Engineer: A tyrosine sits on a strand of this target, with helices and loops making up the rest of the site. The protein is a phage tail terminator family member from Tyzzerella, possibly just one domain, and the binder is a nanobody.

Target: MGGIFIIQKLIDAISNQIYSIFNKPNIYVEHIKQGFLLPCFCVRCIKTQEQRHLSNRYKIFNKIEITYFPKKNYNTNDDFNNILNILYDKLIMLKFEKGFIKGENMEGYIENGAIKFFVEYNFYVFKKEETDKMQKLYI

Starting nanobody: QVQLQESGGGLVQAGGSLRLSCAASGSTLSSYLLTWYRQAPGKQREWVATMVGSIFLNYASSVEGRFTLSRDNAKNTVYLQMNSLKPEDTAVYYCNLSQNSRDYWGQGTQVTVSS

Here is the predicted structure of the unmutated complex.
Amino acid sequence: MGGIFIIQKLIDAISNQIYSIFNKPNIYVEHIKQGFLLPCFCVRCIKTQEQRHLSNRYKIFNKIEITYFPKKNYNTNDDFNNILNILYDKLIMLKFEKGFIKGENMEGYIENGAIKFFVEYNFYVFKKEETDKMQKLYI
Amino acid sequence: QVQLQESGGGLVQAGGSLRLSCAASGSTLSSYLLTWYRQAPGKQREWVATMVGSIFLNYASSVEGRFTLSRDNAKNTVYLQMNSLKPEDTAVYYCNLSQNSRDYWGQGTQVTVSS
């Protein structure tokens, strides 16, 4: 439950940063729906992984896919590289919660007339202990 | 070092047109984000339009359909064509280039639209 809300917060942070970088572009989360507007970005978390560390500290690994769908159909490689270079530059540090996290393992390529950009944002969380012992007494 | 010079401002009657230019000099890379802002007296600076090459063009709703961005790569210059101008478009217009986590600003050009 807590992990789902933190991933939603991560997606919101990424979307807000793209919104600021490109000055209020159309942004969609998870998938493009009917009636979407071009040009647009689509932001997805495609993989999340937890790794327990000391005590109740967990490291959450998140692979993010950002897709850019241009408005016009006939773009050069230089056109696409212009967008990719801005993404590499502007998403290397993400404002998240009370601080910043570094974007890692960035890669981007052109697929079917769109840009696919990948970045990992990883961070630590603390999980509270559960009080399940009381609930088990009533079974 | 990148330097920017805006030009093309002036006084025009409502319904008229102007073309602003933002000429860049110094290090010239194809991968920069160019944004026009404007600031009227006593108001906060307002986003107008943003361009990345020809692949990304975005306009504030208040100017969409009236303002058009274009670029002349040979002159390293971006243009803002402003048509159907209104008195509320009166402002100092600034261009901004963002590259490698650095922002570069021009000095601005005054646009005054009279009724």

Analyst: That is the target's Tyr68, which the binder's Ile55 and Phe56 both touch. Numbering runs sequentially along each chain, with no antibody scheme. All structures and binding effects here come from computation, not measurement.

Engineer: The binder's Asp103, in CDR3, has no steady target contact. Is glutamine in its place beneficial, detrimental or neutral?

Analyst: Detrimental, as predicted. The model cannot place this design reliably, and no lost contact explains why.

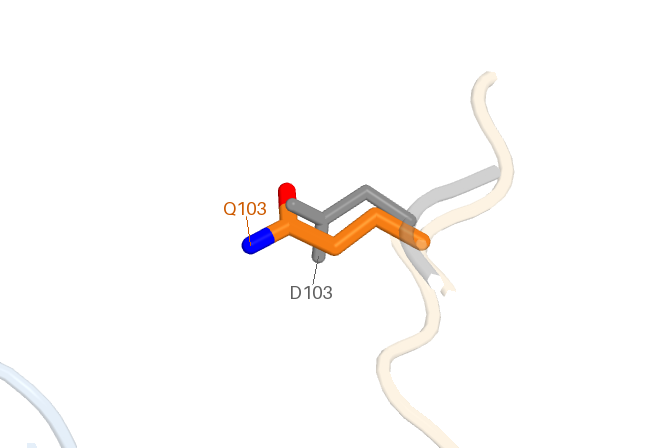
Glutamine in place of Asp103, with no target residue near enough to draw; close-ups show old side chains gray, new ones orange and target residues blue. Each close-up shows one of several predicted models, with close polar atoms joined by dashes; the discussion ignores those that don't recur across predictions.

Engineer: Take asparagine in place of Ser30, valine in place of Ile55 and serine in place of Asn100. Ser30 grazes target Asn82, and Asn100's backbone bonds to target Asp89. Ile55, in CDR2, makes a backbone hydrogen bond to target Tyr68 and packs against Tyr68, Pro70, Asn75, Asp79, Phe80 and Ile83. Worth pursuing?

Analyst: No, predicted binding is worse, and the pose is uncertain. Valine may underfill that pocket, but the replacements cannot be separated.

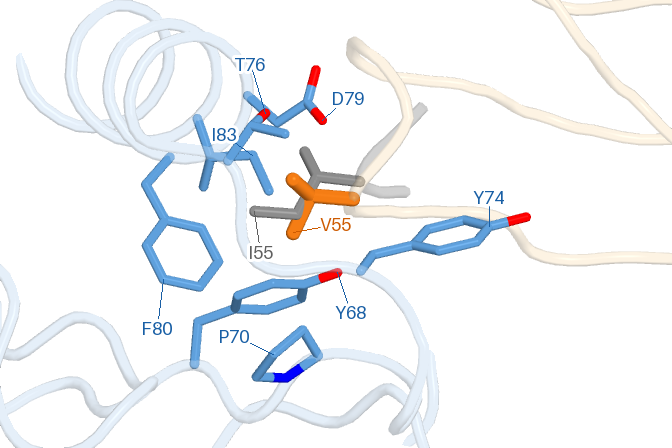
Valine in place of Ile55, with target residues including Tyr68, Pro70, Phe80 and Ile83.

Engineer: Val52, in CDR2, rests against target Asn82 and Ile83. Your verdict on tyrosine in its place: tighter, looser or the same?

Analyst: Much looser in the prediction, with no dependable pose. A ring probably cannot fit so close to the target's helix.

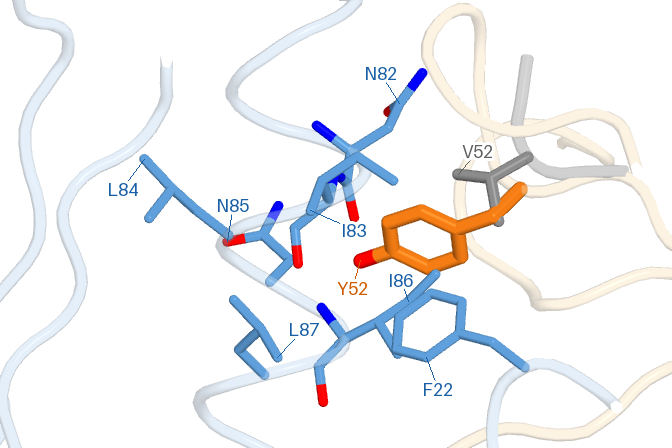
Tyrosine in place of Val52, overlaid on the earlier pose, near target Asn82, Ile83 and Ile86.

Engineer: What about histidine in place of Val52, tyrosine in place of Ser54 and tryptophan in place of Phe56? Ser54 hydrogen-bonds to target Lys72 and Asp79, while Phe56 lies against target Phe22, Pro25, Pro39 and Tyr68.

Analyst: They greatly impair predicted binding, leaving the pose unresolved. All three add bulk, so crowding is plausible.

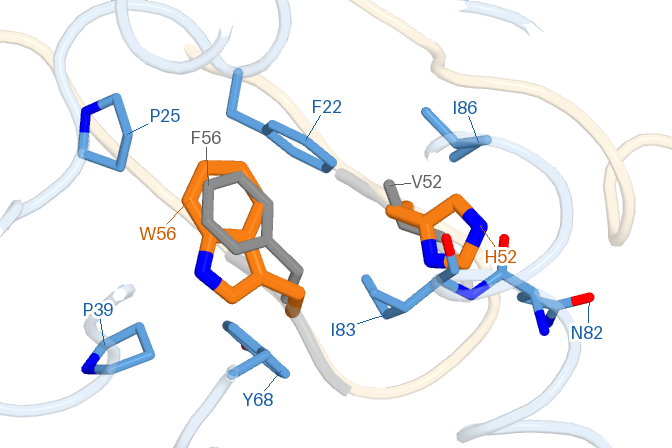
Tryptophan in place of Phe56 and histidine in place of Val52, overlaid on the earlier pose, near target Phe22, Tyr68 and Ile83.

Engineer: How would you label glutamine in place of Ser30, leucine in place of Ser31 and glutamine in place of Ser54? The first serine brushes target Asn82, the second hydrogen-bonds to it, and the third bonds to target Lys72 and Asp79.

Analyst: Strongly detrimental, by prediction, and no clear pose emerges. Longer side chains may crowd the helix, though no single one can be blamed.

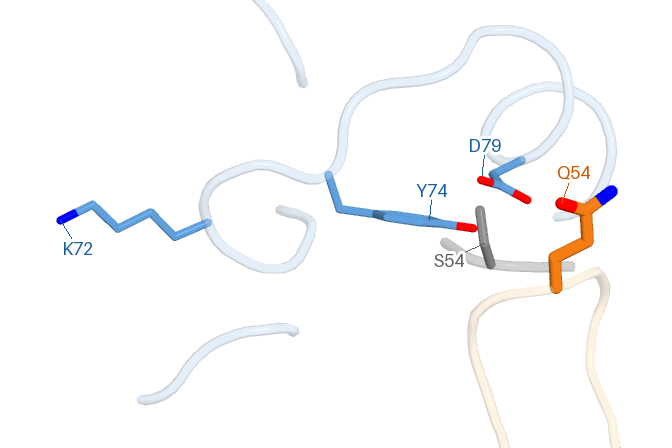
Glutamine in place of Ser54, with target Lys72, Tyr74 and Asp79.

Engineer: In CDR3, consider aspartate in place of Ser98, isoleucine in place of Gln99 and arginine in place of Asn100. Ser98 hydrogen-bonds to target Lys90, Gln99 skims target Asp89, and Asn100 bonds to Asp89 through its backbone. Worth pursuing?

Analyst: Yes, it is predicted to bind better, and becomes the best design so far. Asp98 forms a salt bridge with target Lys90, Ile99 has no steady contact, and Arg100 only grazes Asp89. Binder Phe56 loses its packing on target Pro39. The charge pair is a likely contributor, but is not isolated.

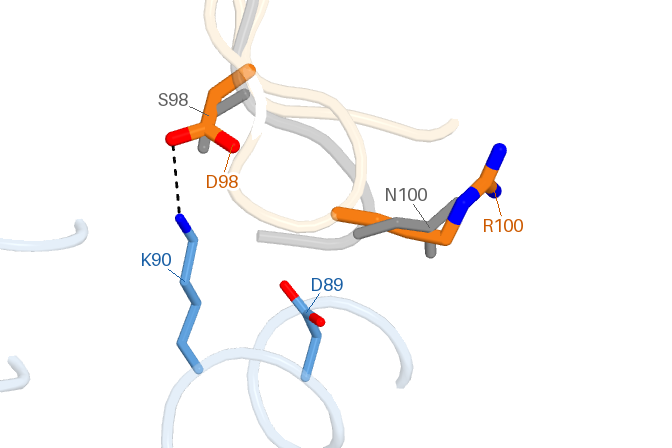
Aspartate in place of Ser98 and arginine in place of Asn100, with target Asp89 and Lys90.

Engineer: In that design, CDR1's Ser31 only brushes target Asn82. Your verdict on glycine in its place?

Analyst: Much tighter, as modelled, making this the best design so far. Gly31 lightly touches target Asn82 and Ile86. Binder Ser30 and Val52 lose contacts with Asn82, and Ser54 loses its bond to target Asp79, so the contacts don't explain the gain. Glycine may let the loop settle more comfortably against the helix.

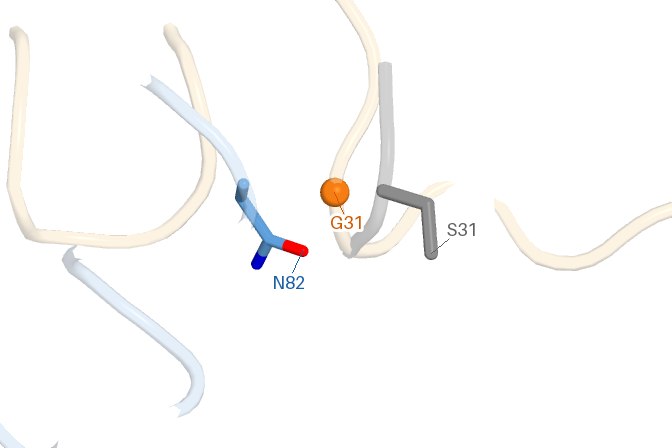
Glycine in place of Ser31, with target Asn82.

Engineer: What happens with tryptophan in place of Leu33, arginine in place of Ser54 and valine in place of Leu57? Leu33, in CDR1, packs against target Phe22 and Ile86, Ser54 bonds to target Lys72, and Leu57 skims target Pro39.

Analyst: Predicted binding is badly impaired, and the pose is unreliable. Tryptophan may be too big for leucine's space, though the other replacements could contribute.

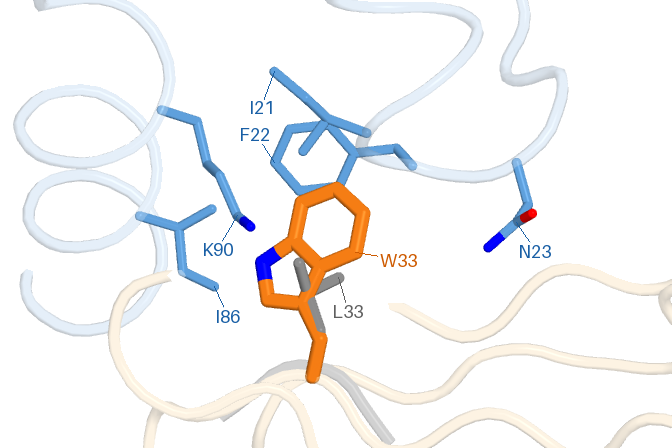
Tryptophan in place of Leu33, overlaid on the earlier pose, near target Ile21, Phe22 and Ile86.

Engineer: Give me a label for isoleucine in place of Leu29, tyrosine in place of Phe56 and glutamate in place of Leu57. Leu29 has no steady contact, Phe56 sits against target Phe22, Pro25, Pro39 and Tyr68, and Leu57 grazes Pro39.

Analyst: Beneficial in the prediction, so this is now the best design so far. Tyr56 keeps the ring's packing and adds a hydrogen bond to the backbone of target Phe22. Ile29 and Glu57 touch as little as their predecessors. The added hydroxyl is the likeliest reason, although all three changed together.

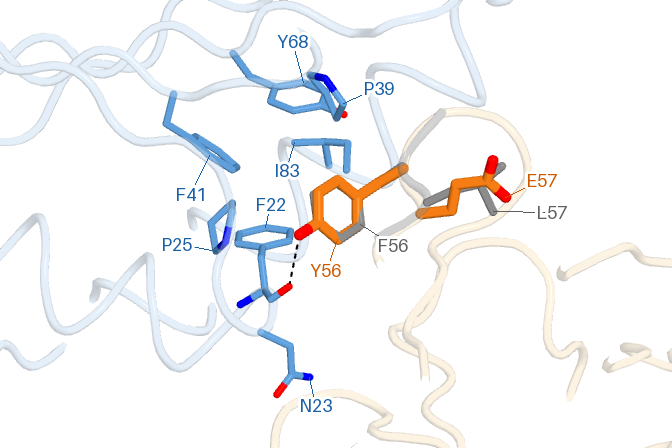
Tyrosine in place of Phe56 and glutamate in place of Leu57, with target residues including Phe22, Pro25, Pro39 and Tyr68.

Engineer: Asn58, in CDR2, hydrogen-bonds to the backbone of target Asn23 and Lys24. Is phenylalanine in its place worth pursuing?

Analyst: No, it is expected to bind far worse, with no settled pose. The ring cannot make those bonds, and probably leaves the target's backbone without partners.

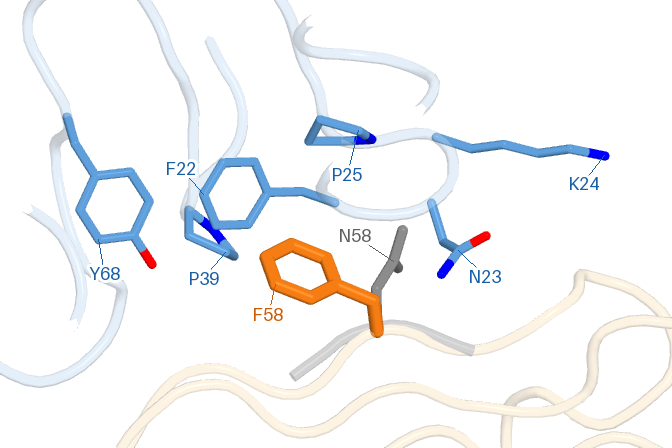
Phenylalanine in place of Asn58, overlaid on the earlier pose, near target Asn23, Lys24 and Pro25.

Engineer: And your verdict on alanine in place of Gly31, aspartate in place of Ser54 and valine in place of Asn58? Gly31 brushes target Asn82 and Ile86, Ser54 now only skims target Lys72, Asn75 and Asp79, and Asn58 holds that same backbone.

Analyst: Far looser, by prediction, and the pose is in doubt. Valine also lacks asparagine's amide, but a methyl at 31 or an acid near target Asp79 could hurt too.

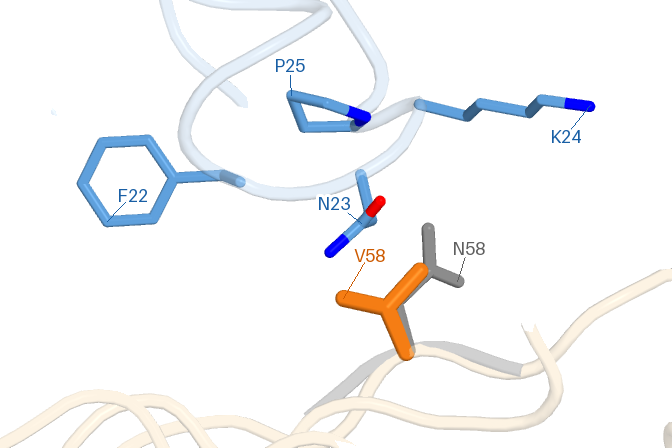
Valine in place of Asn58, overlaid on the earlier pose, near target Asn23 and Lys24.

Engineer: Explain the effect of glycine in place of Leu33, proline in place of Thr50 and lysine in place of Tyr56. Leu33 meets target Phe22 and Ile86. Thr50, in CDR2, packs against and bonds to target Asn23. Tyr56 bonds to target Phe22's backbone and lies among Phe22, Pro25, Pro39 and Tyr68.

Analyst: They severely impair modelled binding, with no trustworthy pose. Losing two packing side chains and a hydrogen-bonding hydroxyl at once probably removes too much.

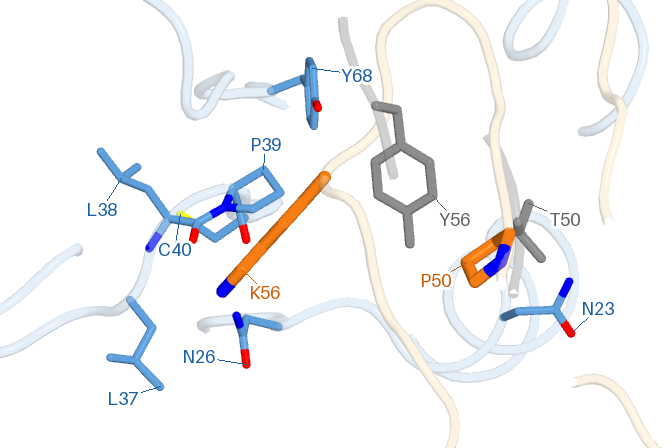
Lysine in place of Tyr56 and proline in place of Thr50, overlaid on the earlier pose, near target Asn23, Pro39 and Tyr68.

Engineer: Which label fits threonine in place of Ser30, arginine in place of Ser54 and lysine in place of Arg100? Ser30 has no steady contact, Ser54 skims target Lys72, Asn75 and Asp79, and Arg100 grazes target Asp89.

Analyst: About neutral, as predicted, so they are not carried forward. Arg54 forms a salt bridge with target Asp79 and bonds to target Tyr74's backbone. Thr30 brushes target Asn82, binder Val52 regains packing there, and Lys100 still grazes Asp89. Ordering a flexible arginine may cost what its bonds supply. Its tolerance here suggests it was not the main problem when it accompanied Trp33.

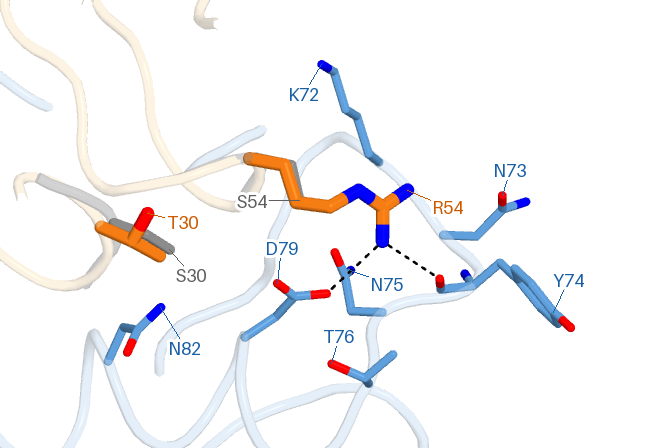
Arginine in place of Ser54 and threonine in place of Ser30, with target residues including Tyr74, Asp79 and Asn82.

Engineer: Is tyrosine in place of Leu33, which packs against target Phe22 and Ile86, worth pursuing alone?

Analyst: No, computed binding is far worse, and the pose is uncertain. With the tryptophan and glycine designs, this suggests a space sized for leucine.

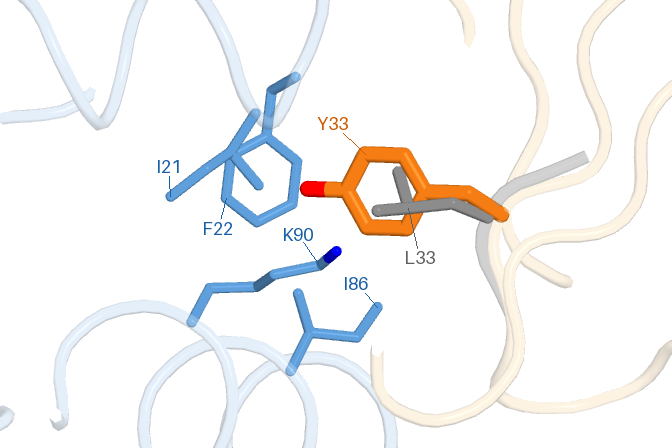
Tyrosine in place of Leu33, overlaid on the earlier pose, near target Phe22 and Ile86.

Engineer: Your verdict on glutamate in place of Thr50, which packs against and bonds to target Asn23?

Analyst: Much looser in the model. Glu50 bonds to target Asn23, including its backbone, and packs against it and Phe22. But binder Leu33 loses target Ile86, and Tyr56 loses both its bond to Phe22 and its packing on Pro25. The longer, charged side chain seems to unsettle its neighbours.

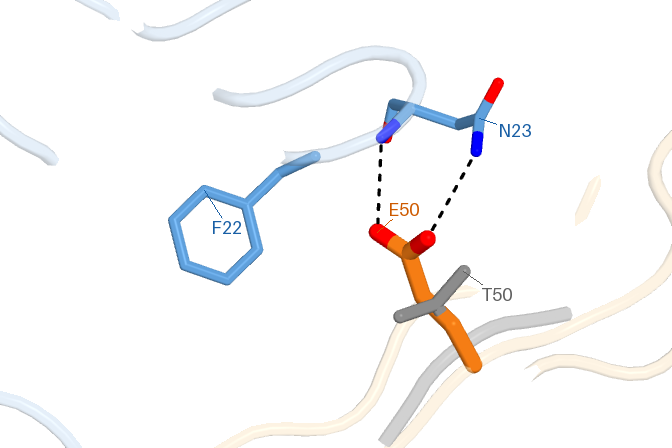
Glutamate in place of Thr50, with target Phe22 and Asn23.

Engineer: Which design is best overall?

Analyst: The one carrying Ile29, Gly31, Tyr56, Glu57, Asp98, Ile99 and Arg100. It is predicted to bind far better than the start, with a confidently modelled interface.

Final nanobody: QVQLQESGGGLVQAGGSLRLSCAASGSTISGYLLTWYRQAPGKQREWVATMVGSIYENYASSVEGRFTLSRDNAKNTVYLQMNSLKPEDTAVYYCNLDIRSRDYWGQGTQVTVSS

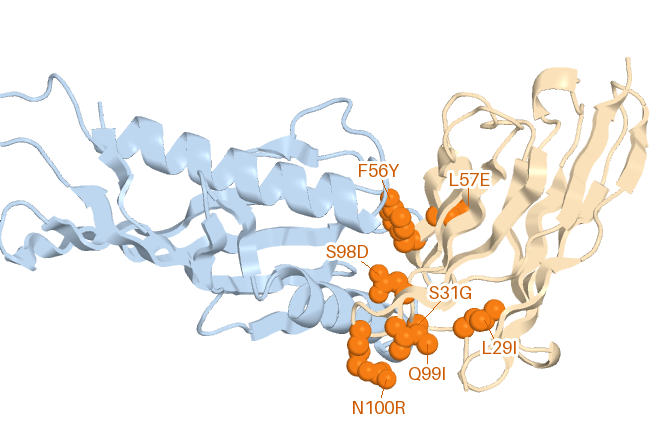
The final complex, target pale blue and binder pale orange, with side chains that differ from the start as orange spheres.

Engineer: So what does this target want from a binder?

Analyst: The predictions favor closely fitted hydrophobic side chains: Leu33 against target Phe22 and Ile86, Val52 against target Ile83 and Ile86, and Ile55 and Tyr56 around target Tyr68. The target's Asn23 and Lys24 loop suits compact polar partners, Thr50 and Asn58, with the binder's framework Trp47 packed alongside. In CDR3, Asp98 pairs with target Lys90, and Ser101 bonds to target Asp89 and Lys90. Glycine is favored at binder position 31, while 54 accepts serine or arginine. The predictions argue against rings at 33, 52 or 58, glutamate at 50 and glutamine at 103, and against assuming that extra contacts mean a better design.